The target is a carrier domain-containing protein from Xanthomonadaceae. Its site is a largely acidic surface formed by helices and an adjoining loop.

Target sequence: MGDKKQEIEASLGRFWDEMAIELGEDPQDTGALVGAPLDSLTAMEAMLEIDKLLNRKIPADTVIRKGGYESKEQFVEHLTAEVLKYVAEHADD

Starting nanobody: QVQLVESGGGLVQAGGSLRLSCAASGFTSGHNLMAWYRQAPGKEREWVAAITESGSKTKYADSVKGRFTISRDNAKNTVYLQMNSLKPEDTAVYYCYVNELKEYWGQGTQVTVSA

Folding the sequences together gives this model.
């Protein structure tokens, strides 16, 4: 389980980067890729890979910050911590 | 601490080519987005191109599509910007950028394209 933390962090980092490329586009492509916030509905999509990685369904609305995330660091650190907390609290699931 | 060092800038005539390099060090994770930005005098810094760590996704500003190519060599922790068919409006300071949990910027390399 300790090595799962690194796998979760990597999954979330890749998700953030892919969304930054996909969602940061505007007609002039100025600045939108850098520091663009990630809303909570979009962040819930990251849970698809996390559920597969952990072979269990984790309720996205329980672990995802209301209001979404302002930065990659916040997203990766917060969601990883909440997922691991959930798993520890629901180890028999 | 991530550190970024750009090179390859210079003076070139319109229609010419340049290749920029950005050597990165200090990576601690396997999830970094690398990009190039540019800033012309009196203008806002603008995004030019981005590449995911695996190289599986790239994206270009409309103003450079078909002329510029971003690539990376992860064995050397280096990202490249191949700039072809250069125009005077490409004149700017070009900045390397990486997002590895936190955002890091290089100091920039000047590209000047003369008519």
């Amino acid at each position: 389980m300790g090595d799962k933390k690194q796998e979760i962090e990597a999954s979330l980092g890749r998700f953030w980067d892919e969304m930054a490329i996909e969602l940061g586009e505007d007609p002039q492509d100025t600045g939108a890729l850098v520091g663009a916030p990630l809303d909570s509905l979009t962040a819930m999509e990251a849970m698809l890979e996390i559920d597969k990685l952990l072979n269990r369904k984790i309720p996205a609305d329980t672990v995802i910050r209301k209001g979404g995330y302002e930065s990659k660091e916040q997203f990766v650190e917060h969601l990883t911590a909440e997922v691991l907390k959930y798993v520890a609290e629901h180890a028999d699931d | 601490q991530v550190q970024l060092v750009e090179s390859g800038g210079g003076l070139v005539q319109a229609g010419g080519s340049l290749r920029l390099s950005c050597a990165a060090s200090g990576f601690t994770s396997g999830h970094n987005l690398m990009a190039w930005y540019r800033q012309a005098p009196g203008k806002e810094r603008e995004w030019v191109a981005a590449i995911t760590e695996s190289g599986s996704k790239t994206k270009y500003a409309d103003s450079v599509k078909g002329r510029f190519t971003i690539s990376r060599d992860n064995a050397k922790n280096t990202v490249y910007l191949q700039m072809n068919s250069l125009k005077p409006e490409d004149t700017a300071v070009y900045y390397c950028y990486v997002n590895e949990l936190k955002e890091y910027w290089g100091q920039g390399t000047q590209v000047t394209v003369s008519a």

Numbering is sequential along each chain, not by an antibody scheme. All structures are modeled, and every statement about binding is a computed prediction, not a measurement. Mutations are in the nanobody, and each variant is compared with the parent sequence, the best design so far.

K57->R/E103->N alters a CDR2 lysine that packs on target E18 and I21 and salt-bridges target E22, and a CDR3 glutamate that hydrogen-bonds the target G35 backbone. The variant comes out behind in the prediction. It has no reliable pose, leaving the cause open.

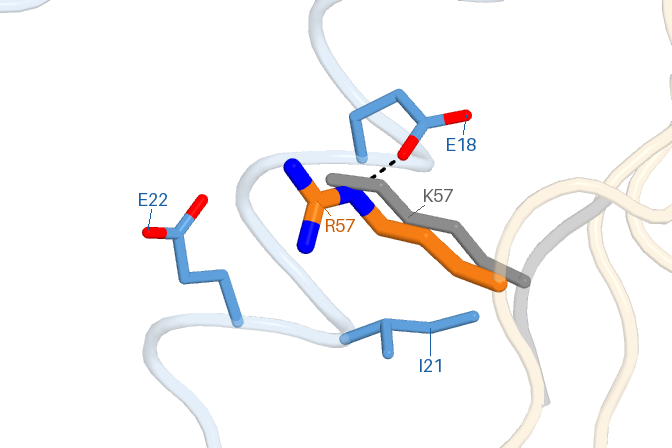
K57->R near target E18, I21 and E22, with the old side chain gray, the new orange and the target blue. The close-ups each come from a single predicted structure, whose polar contacts are dashed; the text goes by what most predictions agree on, which may be fewer bonds.

E103->S alone replaces that same partner of target G35. The prediction comes out about level. Serine makes no lasting contact, so the glutamate's hydrogen bond appears dispensable.

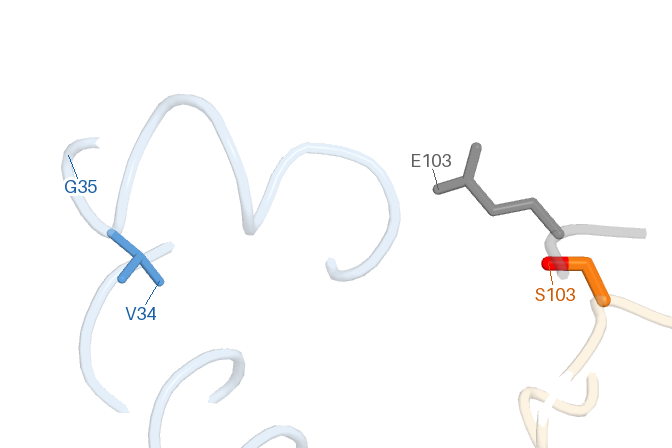
E103->S beside target V34 and G35.

L33->P changes a CDR1 leucine that packs on target D17 and I21 and bonds to D17 through its backbone. It falls far behind in the prediction, without a dependable pose. Proline lacks an amide hydrogen and leucine's reach, so both interactions may suffer.

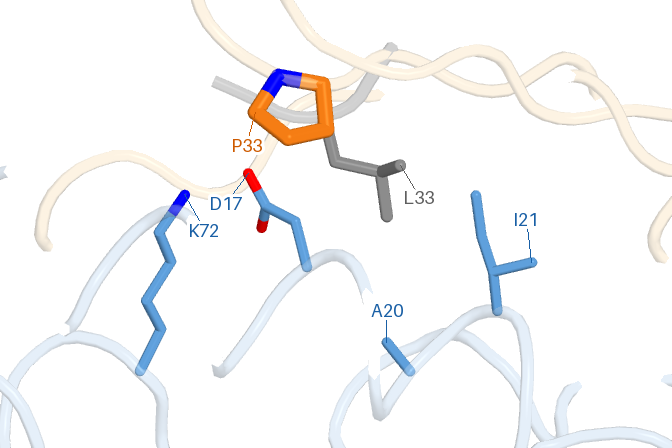
L33->P laid onto the parent's pose, with target D17, A20, I21 and K72.

In H31->G/Y97->F, the CDR1 histidine lies against target G13 and K72, with a backbone bond to K72, and the CDR3 tyrosine touches target V34. The pair comes out behind in the prediction. Its placement is uncertain; lost histidine packing is one possible cause.

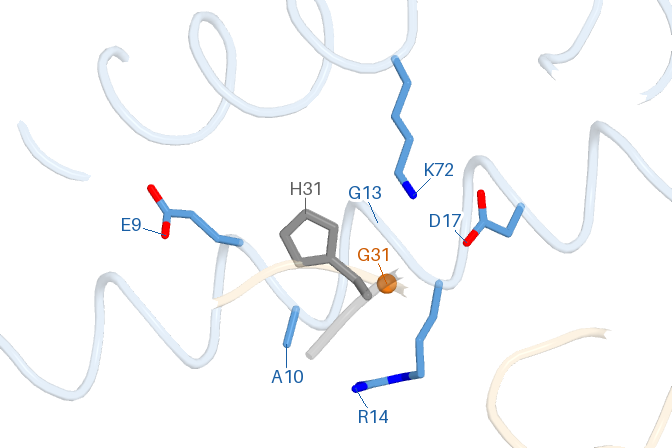
H31->G near target G13, D17 and K72.

N99->Y/E100->D changes two CDR3 residues at target K72: N99 packs on it and forms a backbone hydrogen bond, while E100 only grazes it. The prediction puts this variant far behind. No trustworthy pose emerges, and tyrosine may be too bulky here.

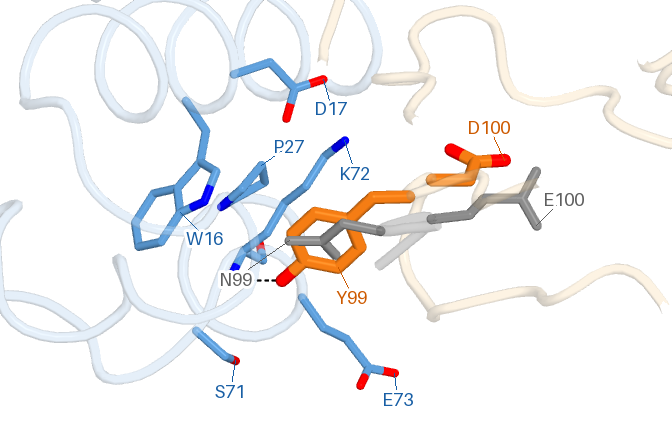
N99->Y/E100->D near target W16, D17, K72 and E73.

S56->D/E103->P replaces a CDR2 serine without stable contacts and the glutamate at target G35. The variant comes out roughly even with the parent sequence. Neither new residue engages the target, suggesting that both positions are tolerant.

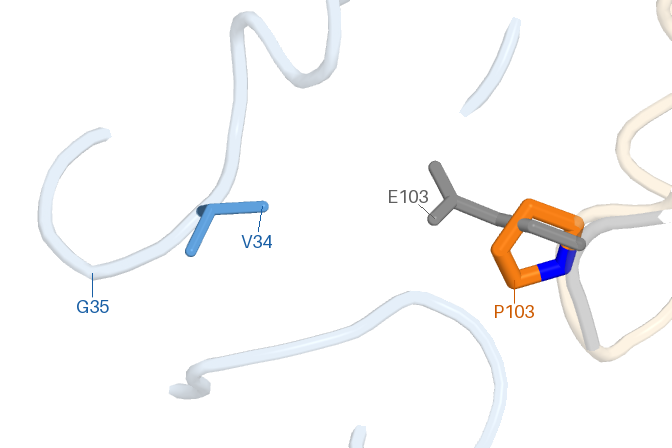
E103->P beside target V34 and G35.

A50->F/N99->W enlarges a CDR2 alanine resting on target I21 and the asparagine at target K72. Together they come out far behind in the prediction. The pose is unresolved; a second aromatic at 99 again suggests crowding, although F50 could contribute.

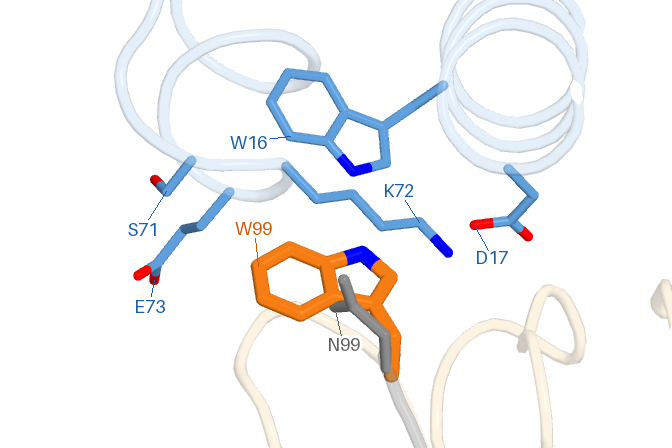
N99->W laid onto the parent's pose, with target W16, D17, K72 and E73.

Y97->E/L101->W replaces the tyrosine on target V34 and a CDR3 leucine that packs on target E73 and V76, pairing backbones with E73. This combination trails in the prediction. With no reliable pose, either the added charge near an acidic surface or the added bulk could be responsible.

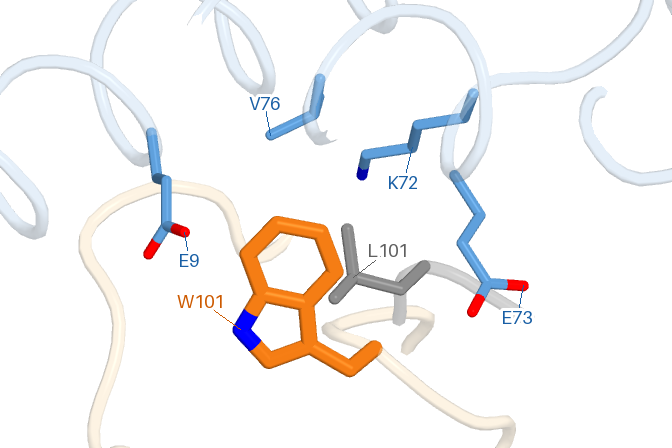
L101->W near target K72, E73 and V76.

L101->F changes only that leucine against target E73 and V76. It comes out behind in the prediction, with uncertain placement. A rigid ring probably fits this helix surface less well than a branched aliphatic chain.

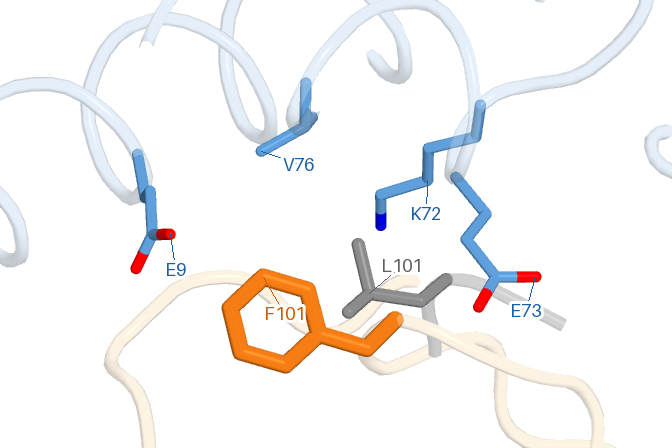
L101->F near target K72, E73 and V76.

N32->Y/E103->M mutates a CDR1 asparagine that brushes target D17 and K72, along with the glutamate at target G35. In the prediction it lands far behind, lacking a dependable pose. Since 103 tolerates other substitutions, the tyrosine is the likelier cause.

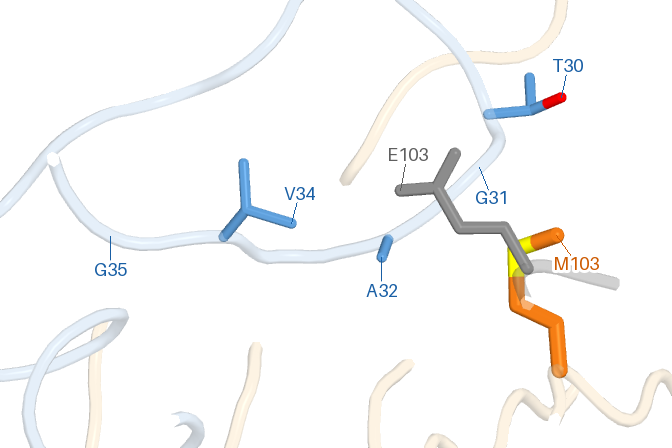
E103->M near target T30, V34 and G35.

T52->I/Y97->W replaces a CDR2 threonine that scarcely reaches target I21 and the tyrosine on target V34. The variant comes out far ahead in the prediction and becomes the parent sequence. The pose shifts: I52 packs on target D17 and I21, W97 on target P27 and Q28, and framework Y37 hydrogen-bonds target D26. Better burial of the exposed isoleucine and proline plausibly explains the gain, though neither mutation is tested alone.

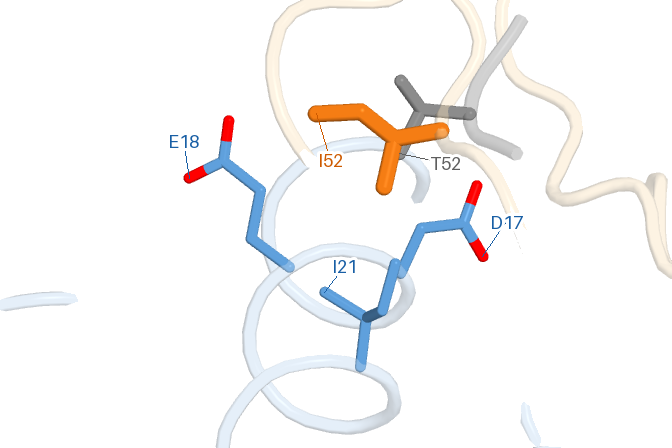
T52->I with target D17, E18 and I21.

A50->M/E100->D alters an alanine now just reaching target I21 and P27, and a glutamate with a backbone bond to target K72. The prediction comes out essentially unchanged, so the parent sequence stays. M50 packs on target I21 and P27 while D100 has no steady contact, effects that may cancel.

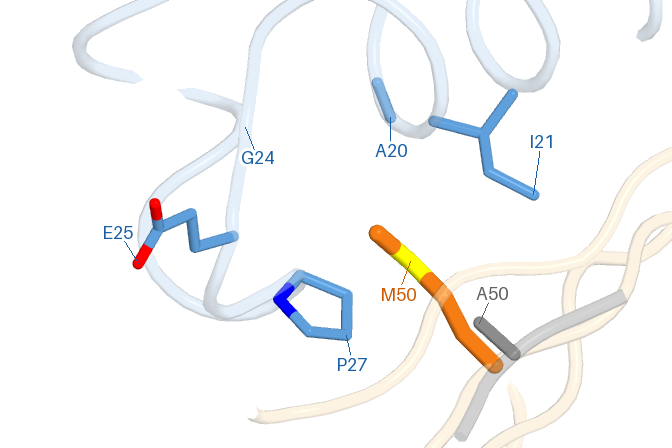
A50->M with target A20, I21 and P27.

I52->N/K57->R/N99->D changes the isoleucine on target D17 and I21, the lysine on target I21 and E22, and the asparagine at target K72. The triple mutant comes out behind in the prediction. N52 hydrogen-bonds target E18 and R57 salt-bridges it, but D99 sits near like-charged target D17, and the nanobody's L33 loses its backbone bond there. Repulsion and reduced nonpolar packing may outweigh the new polar contacts.

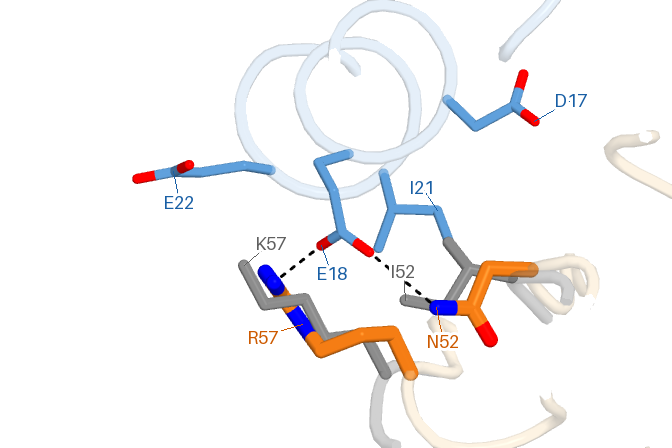
I52->N and K57->R with target D17, E18, I21 and E22.

A35->H enlarges a CDR1 alanine in marginal contact with target P27. The prediction leaves it far behind. Histidine finds no stable partner, the pose moves, and nanobody Y37 loses target D26 and Q28, suggesting that a small residue at 35 lets the target loop settle.

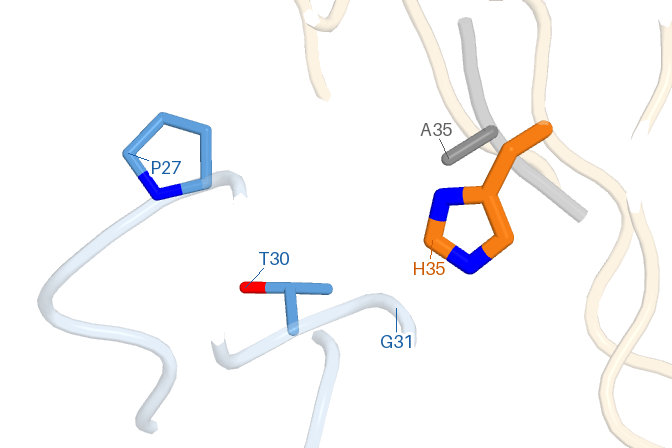
A35->H near target P27, T30 and G31.

A50->M/K59->M/E100->D combines the earlier mutations near target I21, P27 and K72 with replacement of a CDR2 lysine that packs on target I21 and hydrogen-bonds the target G24 backbone. It comes out ahead in the prediction, and all three mutations are carried forward. M59 packs on target I21 and G24, beside M50. Because the other two alone come out level, K59->M makes the difference in this background, probably by covering the nonpolar patch without burying a charge.

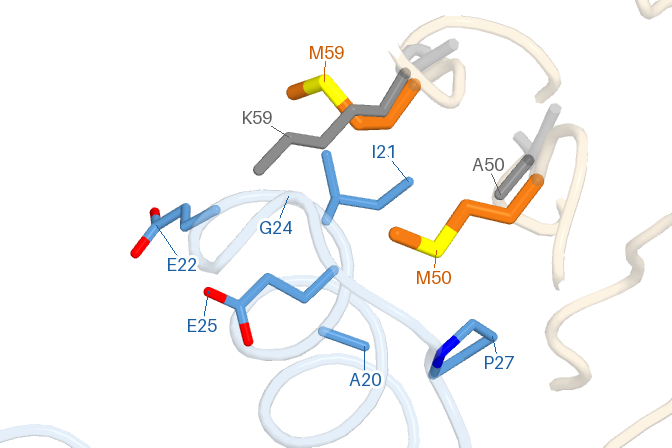
A50->M and K59->M with target A20, I21, G24 and P27.

L33->R replaces the nanobody leucine packed against target D17 and I21. It comes out far behind in the prediction, with no reliable pose. Although arginine could pair with the aspartate, this result and the proline variant both suggest a need for leucine's nonpolar fit.

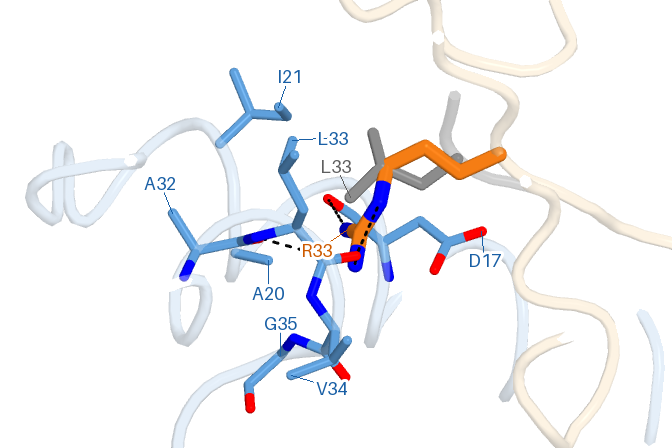
L33->R near target D17, A20 and I21.

E103->P removes a glutamate that now hydrogen-bonds target Q28. This variant moves ahead in the prediction and is kept. Proline makes no steady contact, but nanobody Y37 gains a hydrogen bond to target Q28. The benefit may be indirect, from freeing that glutamine or stiffening CDR3, and may depend on the shifted pose, since proline with S56->D comes out level in the starting design.

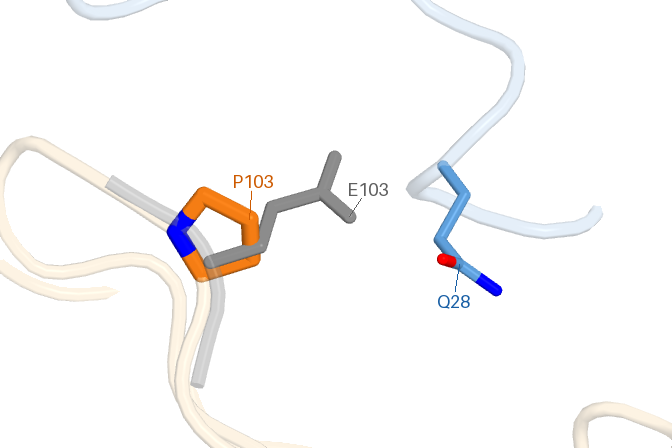
E103->P beside target Q28.

The best design carries A50->M/T52->I/K59->M/Y97->W/E100->D/E103->P. It comes out far ahead of the start in the prediction, with a confidently modeled interface.

Final nanobody: QVQLVESGGGLVQAGGSLRLSCAASGFTSGHNLMAWYRQAPGKEREWVAMIIESGSKTMYADSVKGRFTISRDNAKNTVYLQMNSLKPEDTAVYYCWVNDLKPYWGQGTQVTVSA

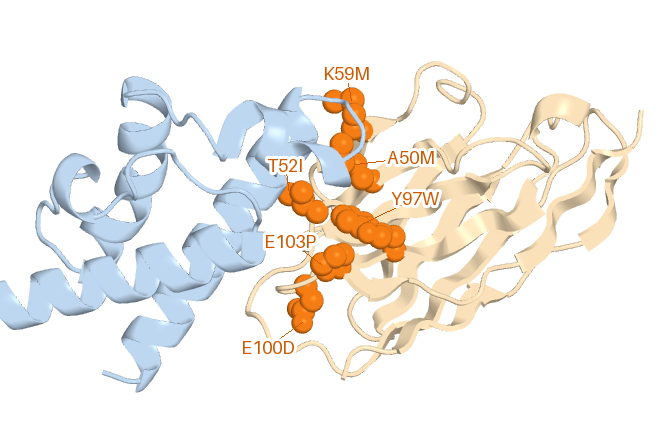
The final complex, with the target pale blue, the nanobody pale orange and mutated side chains as orange spheres.

Despite the target's acidity, the predictions favor nonpolar coverage of target I21, by nanobody L33, M50, I52 and M59. The target's D26 to Q28 stretch suits aromatic partners: W47 and W97 pack against it, and Y37 adds hydrogen bonds. Nanobody H31 and the L33 backbone bond to target D17, while the backbone of residues 99 to 101 engages target K72 and E73, with leucine preferred at 101 against target V76. Position 103 needs no direct contact.

The predictions disfavor proline or arginine at 33, histidine in place of the small A35, and aromatic rings at 101. With less certainty, because these changes come only in combination, they also argue against glycine at 31, tyrosine at 32, bulk or negative charge at 99, and trading nonpolar packing at 52 for polar contacts.